Design review of an antibody Fv against a Bacillota nucleotidyltransferase domain protein

The starting design was an antibody Fv that used all three heavy-chain CDR loops and light-chain CDR-L1 to sit against its target, a polymerase beta nucleotidyltransferase domain-containing protein from Bacillota. All structures and binding outcomes described here came from computational prediction, and none was measured.

Target sequence: MLNIEKIQKEVAPIAQKYGIPRVYLFGSYARGEEKTDSDIDLKVDIQGTKIGLFELSGLRLDLKNRLGVSVDVVTEGGLYENVKNEISKDQVLIYEHKK

Starting design: VH: QVQLVESGGGVVKPGGSLRVSCVVSGFTFTLYRMHWVRQAPGKGLEWVSSINANGGYTNYAESVKGRFTISRDNAKNSLYLQMNSLRAEDTAVYYCARTPYGSFQDDDEIPWGQGTLVTVSS VL: QAVVTQPPSVSGAPGQRVIISCTGSGSNMGAKDYVHWYQQLPGTAPKLLIYGNNQRPSGVPDRFSGSKSGTSASLAITGLQAEDEADYYCQSTNDKDQLVFGGGTKLTVL

Co-folded model of the target and the binder:
């Protein structure tokens, strides 16, 4: 059964594995409006890191394997400003690396 | 055990101000948007305000816009409603609430608190 | 004037089936929006009864059921009991991320 707490629980070890410093949930799962065919929408903050397509693909695939739901991953820097503004309304911080 | 506990209600004169609070336990507060819902004596439920998980996006019913401010302190698991320029029609029990998630979650029951009564009276 | 409409009252005899309707208007309770139902017993806080149109939380008897088609939702109560006498509210959202409640239905058990 998926909810935000389960998504957070499964994201944490995978984000740590790939060295991803911050992960946000947004979209229908963050709003509680998900349907059976909804993707999990994640935004990652990788600014100032060496994280590339390998790590992002690894996050996406590892989460799909654990959760059984398709996962979309976007980066903060890859978004147009109007898209950032819409995401900010529903986004939820679900992982942040602690120093 | 999920708990939402409202406090800070009382009697205030028209034009006055009051702040009500809600302390949350039993779920990860920082993950959820939260709401204030009120119920005037003998009346139905009325949505008042909402705030997203990080506090960066707020929304208000038209009847309270410009007078009420919702806020949260995620470190204290607390939700707040600052009510200014109070009117007689703001008299109600104020509940803090988390709305349930929709489609396929077999979620635990999210109880409402008992509310806190705000009375605006001369 | 609620933008989500419920009948003000319904009644039934013990053992009967009653249905409480909930109908949206405009962008309120659209086809894609979920509907939740709350039971409020006299002198108590509302209690979640149905979520996500038709899901029952733990502890809610299976004689309570919900459904939604388009902009209309229904709460059905079968095997009506005296303890079911309460106010019932549907709740959904609109396209401005605002919660909307129906005006409430008082159920009387005869």
């Amino acid at each position: 059964m998926l909810n935000i707490e389960k998504i957070q629980k499964e994201v944490a070890p995978i984000a740590q594995k790939y060295g991803i410093p911050r992960v946000y949930l947004f979209g229908s799962y963050a709003r509680g409006e998900e349907k059976t065919d909804s993707d999990i929408d994640l935004k990652v903050d990788i600014q100032g890191t060496k994280i590339g397509l390998f790590e992002l693909s690894g996050l996406r695939l590892d989460l799909k394997n654990r959760l059984g739901v398709s996962v979309d991953v976007v980066t903060e820097g890859g978004l147009y400003e109007n898209v950032k503004n819409e995401i900010s309304k529903d986004q939820v911080l679900i992982y942040e690396h602690k120093k | 055990q999920v708990q939402l506990v409202e406090s800070g209600g009382g009697v205030v004169k028209p034009g006055g101000s009051l702040r009500v609070s809600c302390v949350v336990s039993g779920f990860t507060f920082t993950l959820y948007r939260m709401h204030w819902v009120r119920q005037a004596p003998g009346k139905g439920l009325e949505w008042v305000s909402s705030i997203n998980a990080n506090g960066g996006y707020t929304n208000y019913a038209e009847s309270v816009k410009g007078r009420f401010t919702i806020s949260r302190d995620n470190a204290k698991n607390s939700l707040y409603l600052q009510m200014n320029s109070l009117r007689a029609e703001d008299t109600a029990v104020y509940y803090c609430a988390r709305t349930p998630y929709g489609s396929f979650q077999d979620d635990d029951e999210i109880p409402w608190g008992q509310g806190t009564l705000v009375t605006v009276s001369s | 004037q609620a933008v989500v409409t419920q009948p003000p009252s319904v009644s039934g005899a013990p053992g009967q089936r009653v249905i409480i309707s909930c109908t949206g208007s405009g962008s309120n309770m659209g086809a894609k929006d979920y509907v939740h139902w709350y039971q409020q017993l006299p002198g108590t806080a509302p209690k979640l009864l149905i979520y996500g149109n038709n899901q029952r939380p733990s502890g809610v008897p299976d004689r309570f059921s919900g459904s939604k088609s388009g902009t209309s939702a229904s709460l059905a109560i079968t095997g009506l009991q005296a303890e079911d006498e309460a106010d019932y509210y549907c709740q959904s959202t609109n396209d401005k991320d605002q919660l909307v409640f129906g005006g409430g239905t008082k159920l009387t058990v005869l």

Residues are numbered sequentially along each chain, without an antibody numbering scheme. Heavy-chain Thr28, Leu31 and Tyr32 met the target helix carrying Ile4, Glu5 and Gln8, while heavy-chain Asn52, Ala53 and Tyr57 lay along target Ser88, Lys89 and Val92. In CDR-H3, Tyr101 and Gly102 gathered around target Gly32, and light-chain Lys32 and Tyr34 followed the same target loop from Glu33 to Lys35.

The first variant swapped heavy-chain Asn54→Asp, at a CDR-H2 position that only grazed target Gln91. It was predicted to improve binding and was carried forward. The aspartate made the same marginal contact, so the contacts did not explain the gain.

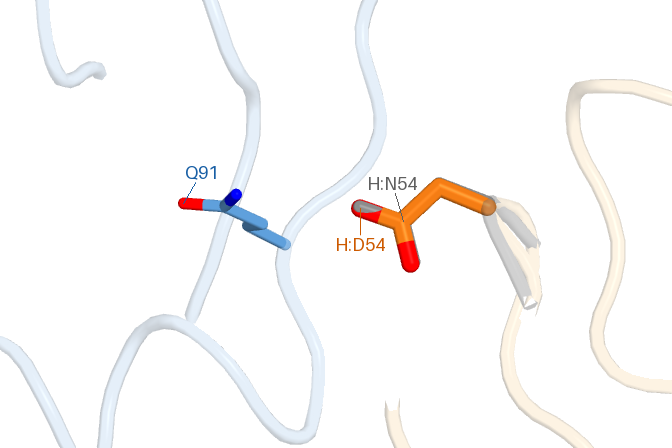
Heavy-chain Asn54→Asp beside target Gln91, with the old side chain in gray, the new one in orange and the target in blue. Dashes in these pictures mark polar contacts in a single prediction; the description keeps to bonds found in a majority of the models.

Next door, heavy-chain Ala53→Gly removed a methyl group that rested against target Val92. The swap was predicted to destabilize the complex severely, and the variant could not be placed reliably on the target. Losing a small hydrophobic contact and loosening the loop backbone may both have contributed.

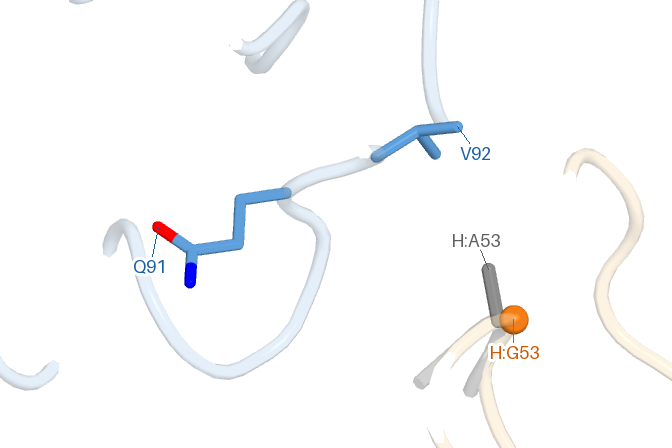
Heavy-chain Ala53→Gly, laid onto the earlier design's pose, with target Gln91 and Val92.

Heavy-chain Asn52→Arg replaced a side chain that hydrogen-bonded to the backbone of target Ser88 and Lys89. This was expected to reduce affinity sharply. No trustworthy binding arrangement emerged, but a long arginine probably could not reproduce the bonds that a short amide made at close range.

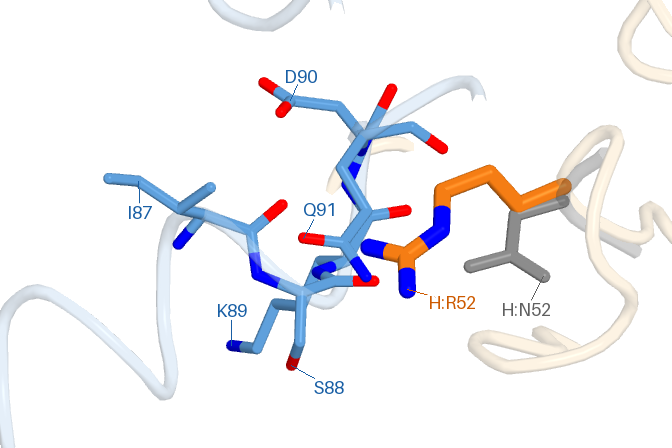
Heavy-chain Asn52→Arg, laid onto the earlier design's pose, with target Ile87 through Gln91.

In CDR-H1, heavy-chain Tyr32→Arg exchanged a residue that by then hydrogen-bonded to target Glu5. Binding was predicted to stay about the same, and the tyrosine was kept. Arginine formed a salt bridge with Glu5, and heavy-chain Asp54 gained a hydrogen bond to target Gln91. However, heavy-chain Arg33 lost its packing against target Arg31, as did light-chain Tyr34 against target Lys35, so gains and losses may have cancelled.

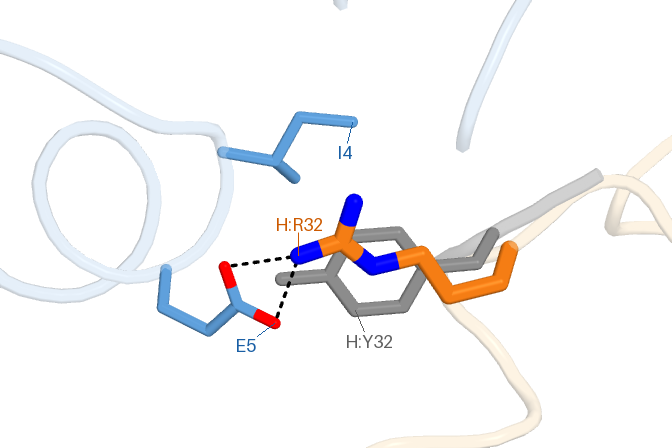
Heavy-chain Tyr32→Arg with target Ile4 and Glu5.

Heavy-chain Tyr101→His/Asp106→Ser altered CDR-H3, where the tyrosine lay against target Ile4, Arg31 and Gly32 and the aspartate brushed target Asn3. The pair was predicted to stabilize the complex and became part of the best design so far. Histidine kept the Ile4 and Gly32 contacts and serine hydrogen-bonded to Asn3, although neither position 101 nor heavy-chain Arg33 now pressed against target Arg31. The new bond or the smaller ring could have helped, but neither swap was tested alone.

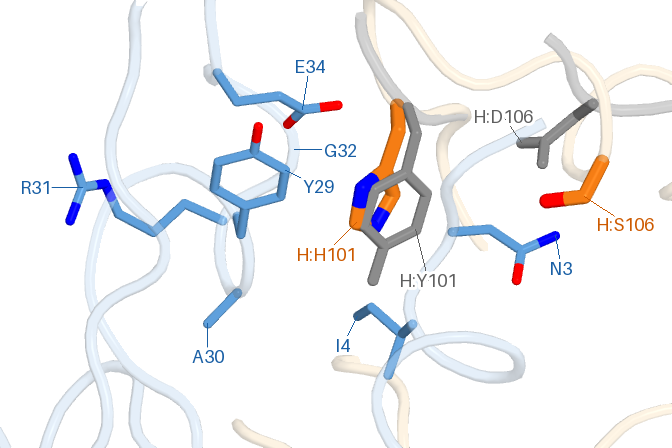
Heavy-chain Tyr101→His/Asp106→Ser among target residues including Asn3, Ile4, Arg31 and Gly32.

Heavy-chain Leu31→Met changed the CDR-H1 residue nestled among target Ile4, Glu5, Gln8 and Val92. The variant was predicted to impair binding. Methionine reached the same residues, but heavy-chain Phe104 lost contact with target Leu2 and Glu34, and light-chain Tyr34 with target Lys35. Branched leucine may have seated the binder more firmly than flexible methionine did.

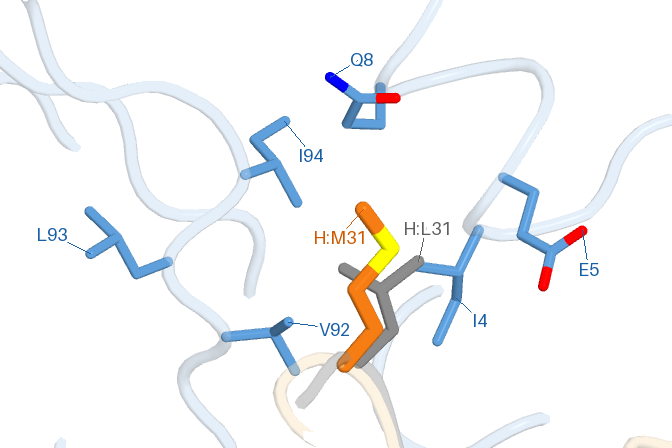
Heavy-chain Leu31→Met among target residues including Ile4, Glu5, Gln8 and Val92.

Heavy-chain Tyr57→Asp put an acid in place of the CDR-H2 ring that leaned on target Lys89. It was predicted to diminish binding greatly, and its placement on the target was uncertain. Although aspartate can pair with lysine, the result suggested that a broad surface against the lysine's hydrocarbon stem mattered more than an opposite charge.

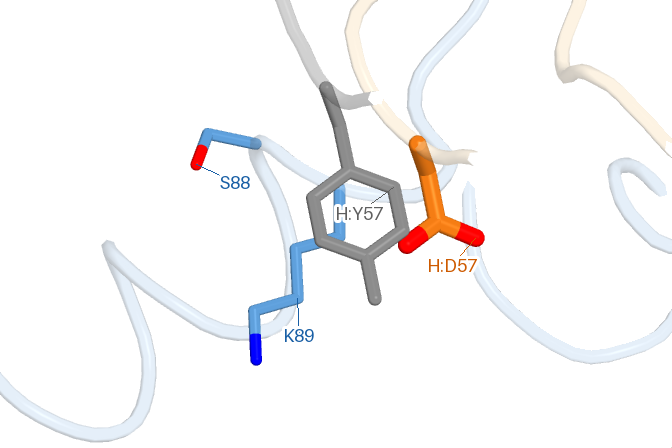
Heavy-chain Tyr57→Asp with target Ser88 and Lys89.

Heavy-chain His101→Leu/Phe104→Asp replaced two CDR-H3 rings, the first touching target Ile4 and Gly32, the second target Leu2, Asn3 and Glu34. Together the swaps were expected to reduce affinity. Leucine retained only Gly32 and aspartate merely skimmed target Thr36. The lost packing probably outweighed a new hydrogen bond from the backbone of heavy-chain Ser103 to target Glu34, though each swap's share was unknown.

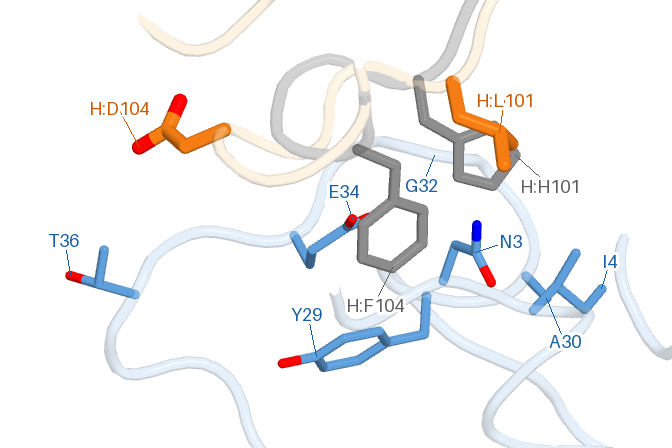
Heavy-chain His101→Leu/Phe104→Asp among target residues including Asn3, Ile4, Gly32, Glu34 and Thr36.

The next variant combined heavy-chain Arg33→Glu/light-chain Tyr34→His. The arginine sat loosely near target Arg31, Lys89 and Asp90, while the tyrosine lay against target Glu33 and Lys35 and hydrogen-bonded to the Glu34 backbone. The combination was predicted to destabilize the complex badly and left no dependable picture of the interface. Glutamate might have been repelled by Asp90, or histidine might have been too short to maintain the tyrosine's bond.

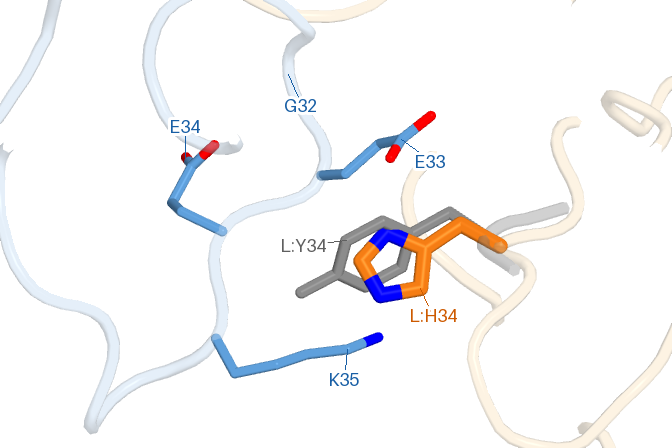
Light-chain Tyr34→His, laid onto the earlier design's pose, with target Gly32 through Lys35.

Light-chain Met29→Ile changed a CDR-L1 residue that had no consistent contact with the target. Predicted binding was essentially unchanged, and the swap was not retained. Isoleucine also stayed clear of the target. Elsewhere, heavy-chain Phe104 lost its contact with target Asn3, perhaps offset by light-chain Asp97 no longer lying close to the like-charged target Glu33.

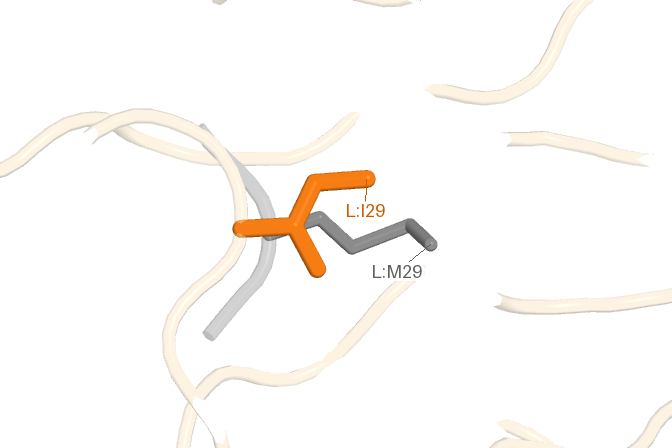
Light-chain Met29→Ile, with no target residue near enough to be drawn.

Heavy-chain Gly102→Val added a side chain where the CDR-H3 backbone hydrogen-bonded to the backbone of target Gly32. This was predicted to boost binding strongly, giving a new best design so far. Valine preserved the bond and packed against target Glu33 and Glu34. Heavy-chain Ser103 gained a hydrogen bond to the target Leu2 backbone and light-chain Asp97 no longer crowded Glu33, while heavy-chain Phe104 let go of Leu2 and Glu34. Valine probably filled unused space and stiffened the loop around an existing bond.

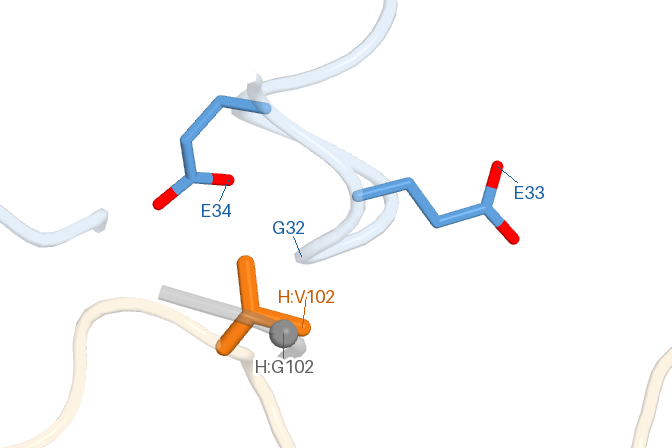
Heavy-chain Gly102→Val with target Gly32, Glu33 and Glu34.

Heavy-chain Val102→Ile/Gln105→Met enlarged that valine beside target Glu33 and Glu34 and replaced a glutamine resting on target Met1. The variant was predicted to impair binding. Both positions kept their contacts and isoleucine added packing against target Gly32, but heavy-chain Tyr32 lost its packing against target Glu5. Either swap might have nudged the binder away from that helix.

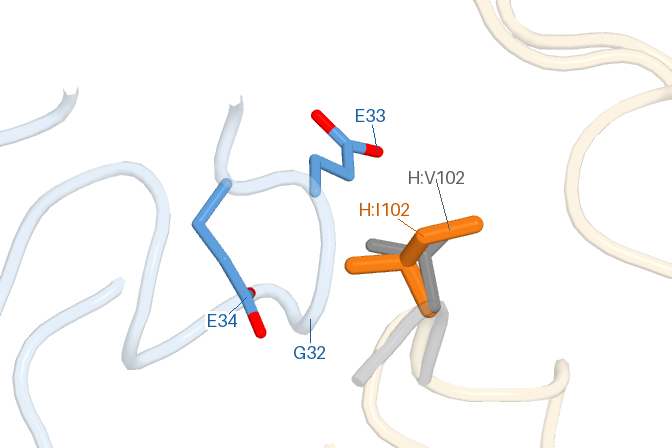
Heavy-chain Val102→Ile with target Gly32, Glu33 and Glu34.

Heavy-chain Val102→Gly/Gln105→Ser shrank the same side chains, facing target Glu33 and Glu34 and target Met1 respectively. This was expected to reduce affinity substantially. The backbone bond to target Gly32 survived, and heavy-chain His101 also bonded to that backbone, but the valine's packing vanished and serine only brushed target Asn3. Given valine's effect on its own, its removal probably explained much of the loss.

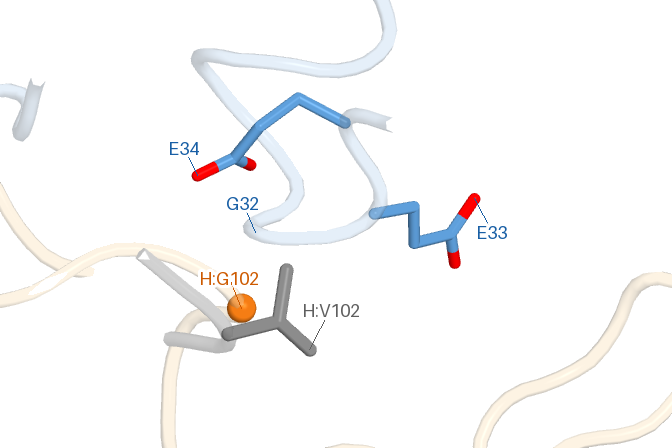
Heavy-chain Val102→Gly with target Gly32, Glu33 and Glu34.

In heavy-chain Thr30→His/His101→Asn, the outgoing threonine just reached target Val92 and the outgoing histidine lay against target Gly32. The pair was predicted to diminish binding markedly. His30 made only glancing contact with target Gln8, Val92 and Leu93, Asn101 still met Gly32, and light-chain Tyr34 lost its packing against target Lys35. These modest changes did not account for so large a drop.

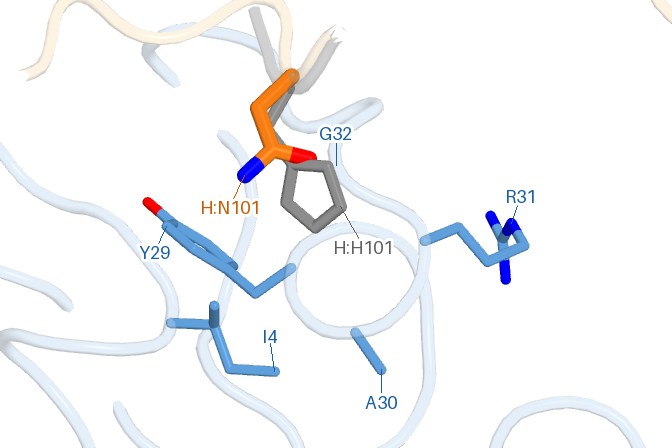
Heavy-chain His101→Asn with target Ile4 and Tyr29 through Gly32.

Heavy-chain Thr99→Lys/Pro100→Thr changed the start of CDR-H3, where the threonine had no lasting target contact and the proline grazed target Gly32. The variant was expected to enhance affinity, and both swaps were carried forward. Lysine formed a salt bridge with target Glu33 and a hydrogen bond to the target Arg31 backbone, while Thr100 stayed peripheral. Those bonds offered a plausible reason, although removing proline could also have helped the loop settle, and the effects were not separated.

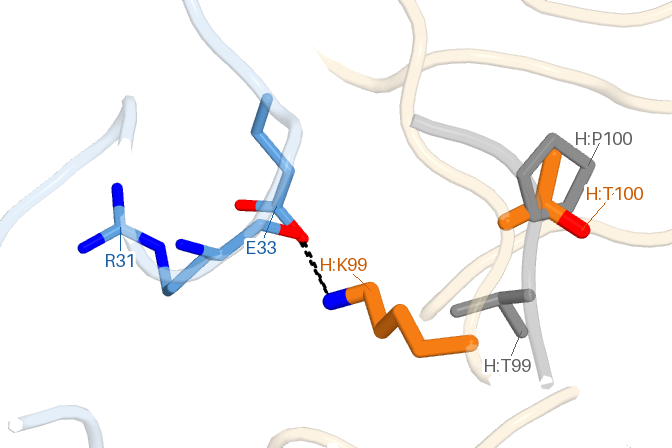
Heavy-chain Thr99→Lys/Pro100→Thr with target Arg31 and Glu33.

Heavy-chain Leu31→Thr/Thr100→Arg replaced the leucine among target Ile4, Glu5, Gln8 and Val92, along with the threonine at the edge of target Gly32. It was predicted to destabilize the complex greatly. Thr31 held only Ile4 and Val92, Arg100 found no regular partner, and heavy-chain Tyr32 lost its hold on Ile4 and Glu5. Heavy-chain Thr28, Ser103 and Gln105 gained contacts with target Glu5, Glu34 and Met1 respectively. A looser grip on the helix probably outweighed these, though either swap could have caused it.

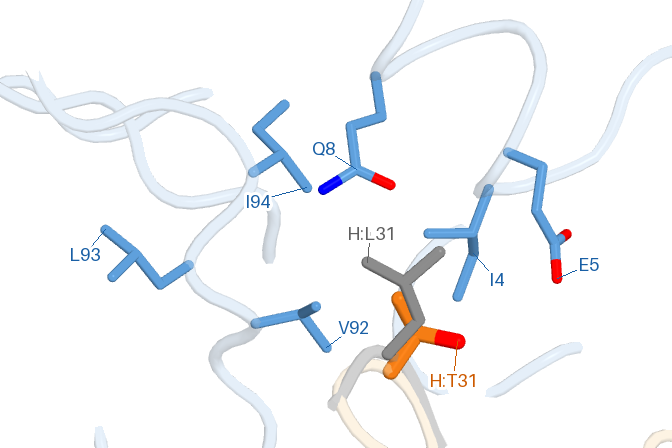
Heavy-chain Leu31→Thr among target residues including Ile4, Glu5, Gln8 and Val92.

Heavy-chain Tyr57→Arg put a positive charge in place of the ring against target Lys89. The swap was predicted to impair binding severely. Arginine formed a salt bridge with target Asp90 but came close to the like-charged target Arg31. Heavy-chain Asn52 lost its bond to target Ser88, and heavy-chain His101 and Ser103 lost packing against target Arg31 and Asn3 respectively. Since both charges fared poorly here, the missing ring was the likeliest shared cause.

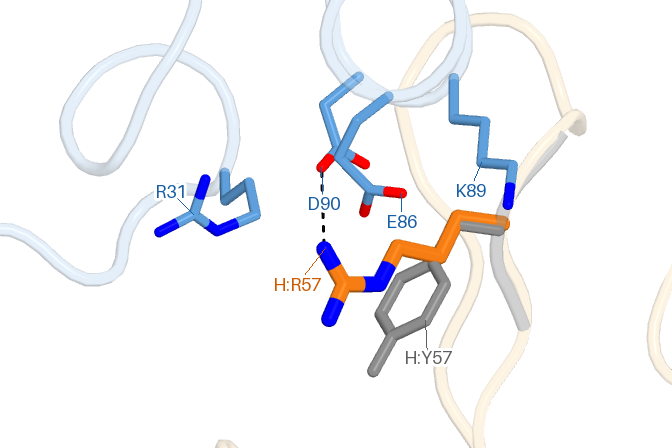
Heavy-chain Tyr57→Arg, with the old binder laid onto the new pose, beside target Arg31, Glu86, Lys89 and Asp90.

The best design overall carried heavy-chain Asn54→Asp/Thr99→Lys/Pro100→Thr/Tyr101→His/Gly102→Val/Asp106→Ser and an unchanged light chain. These swaps were predicted to improve binding greatly over the start, and the interface was modelled with confidence.

Final design: VH: QVQLVESGGGVVKPGGSLRVSCVVSGFTFTLYRMHWVRQAPGKGLEWVSSINADGGYTNYAESVKGRFTISRDNAKNSLYLQMNSLRAEDTAVYYCARKTHVSFQSDDEIPWGQGTLVTVSS VL: QAVVTQPPSVSGAPGQRVIISCTGSGSNMGAKDYVHWYQQLPGTAPKLLIYGNNQRPSGVPDRFSGSKSGTSASLAITGLQAEDEADYYCQSTNDKDQLVFGGGTKLTVL

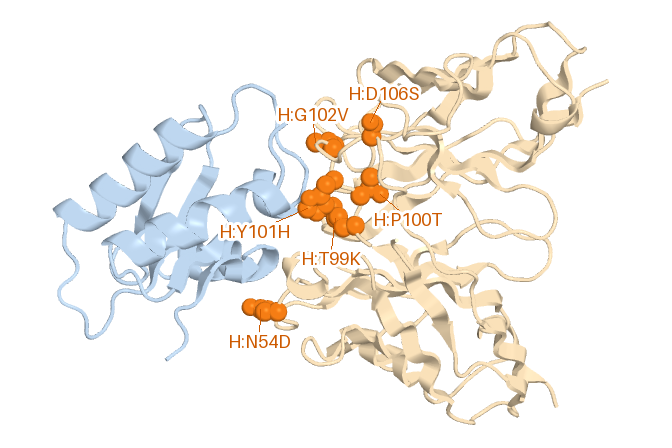
The whole final complex, with the target in pale blue, the binder in pale orange and the side chains that differ from the start as orange spheres.

The predictions favored a binder that closely covered the target from Arg31 to Lys35. The clearest gain came from valine at heavy-chain 102, which combined compact packing with a backbone bond to target Gly32. Around it, the favored design had heavy-chain Lys99 paired with target Glu33, a small ring at heavy-chain 101 and heavy-chain Ser103 bonding to target Leu2 and Glu34, with light-chain Lys32 and Tyr34 holding the loop's far end. The evidence for positions 99 and 101 came only from paired swaps.

Elsewhere on the heavy chain, the predictions favored leucine at 31 between the target helix and Val92, a polar partner for target Glu5 at 32, a short amide at 52, a methyl group at 53, aspartate over asparagine at 54 and an aromatic ring at 57. They argued against glycine at 53 or 102, methionine at 31, arginine at 52, and trading the ring at 57 for either charge, even where a salt bridge was within reach.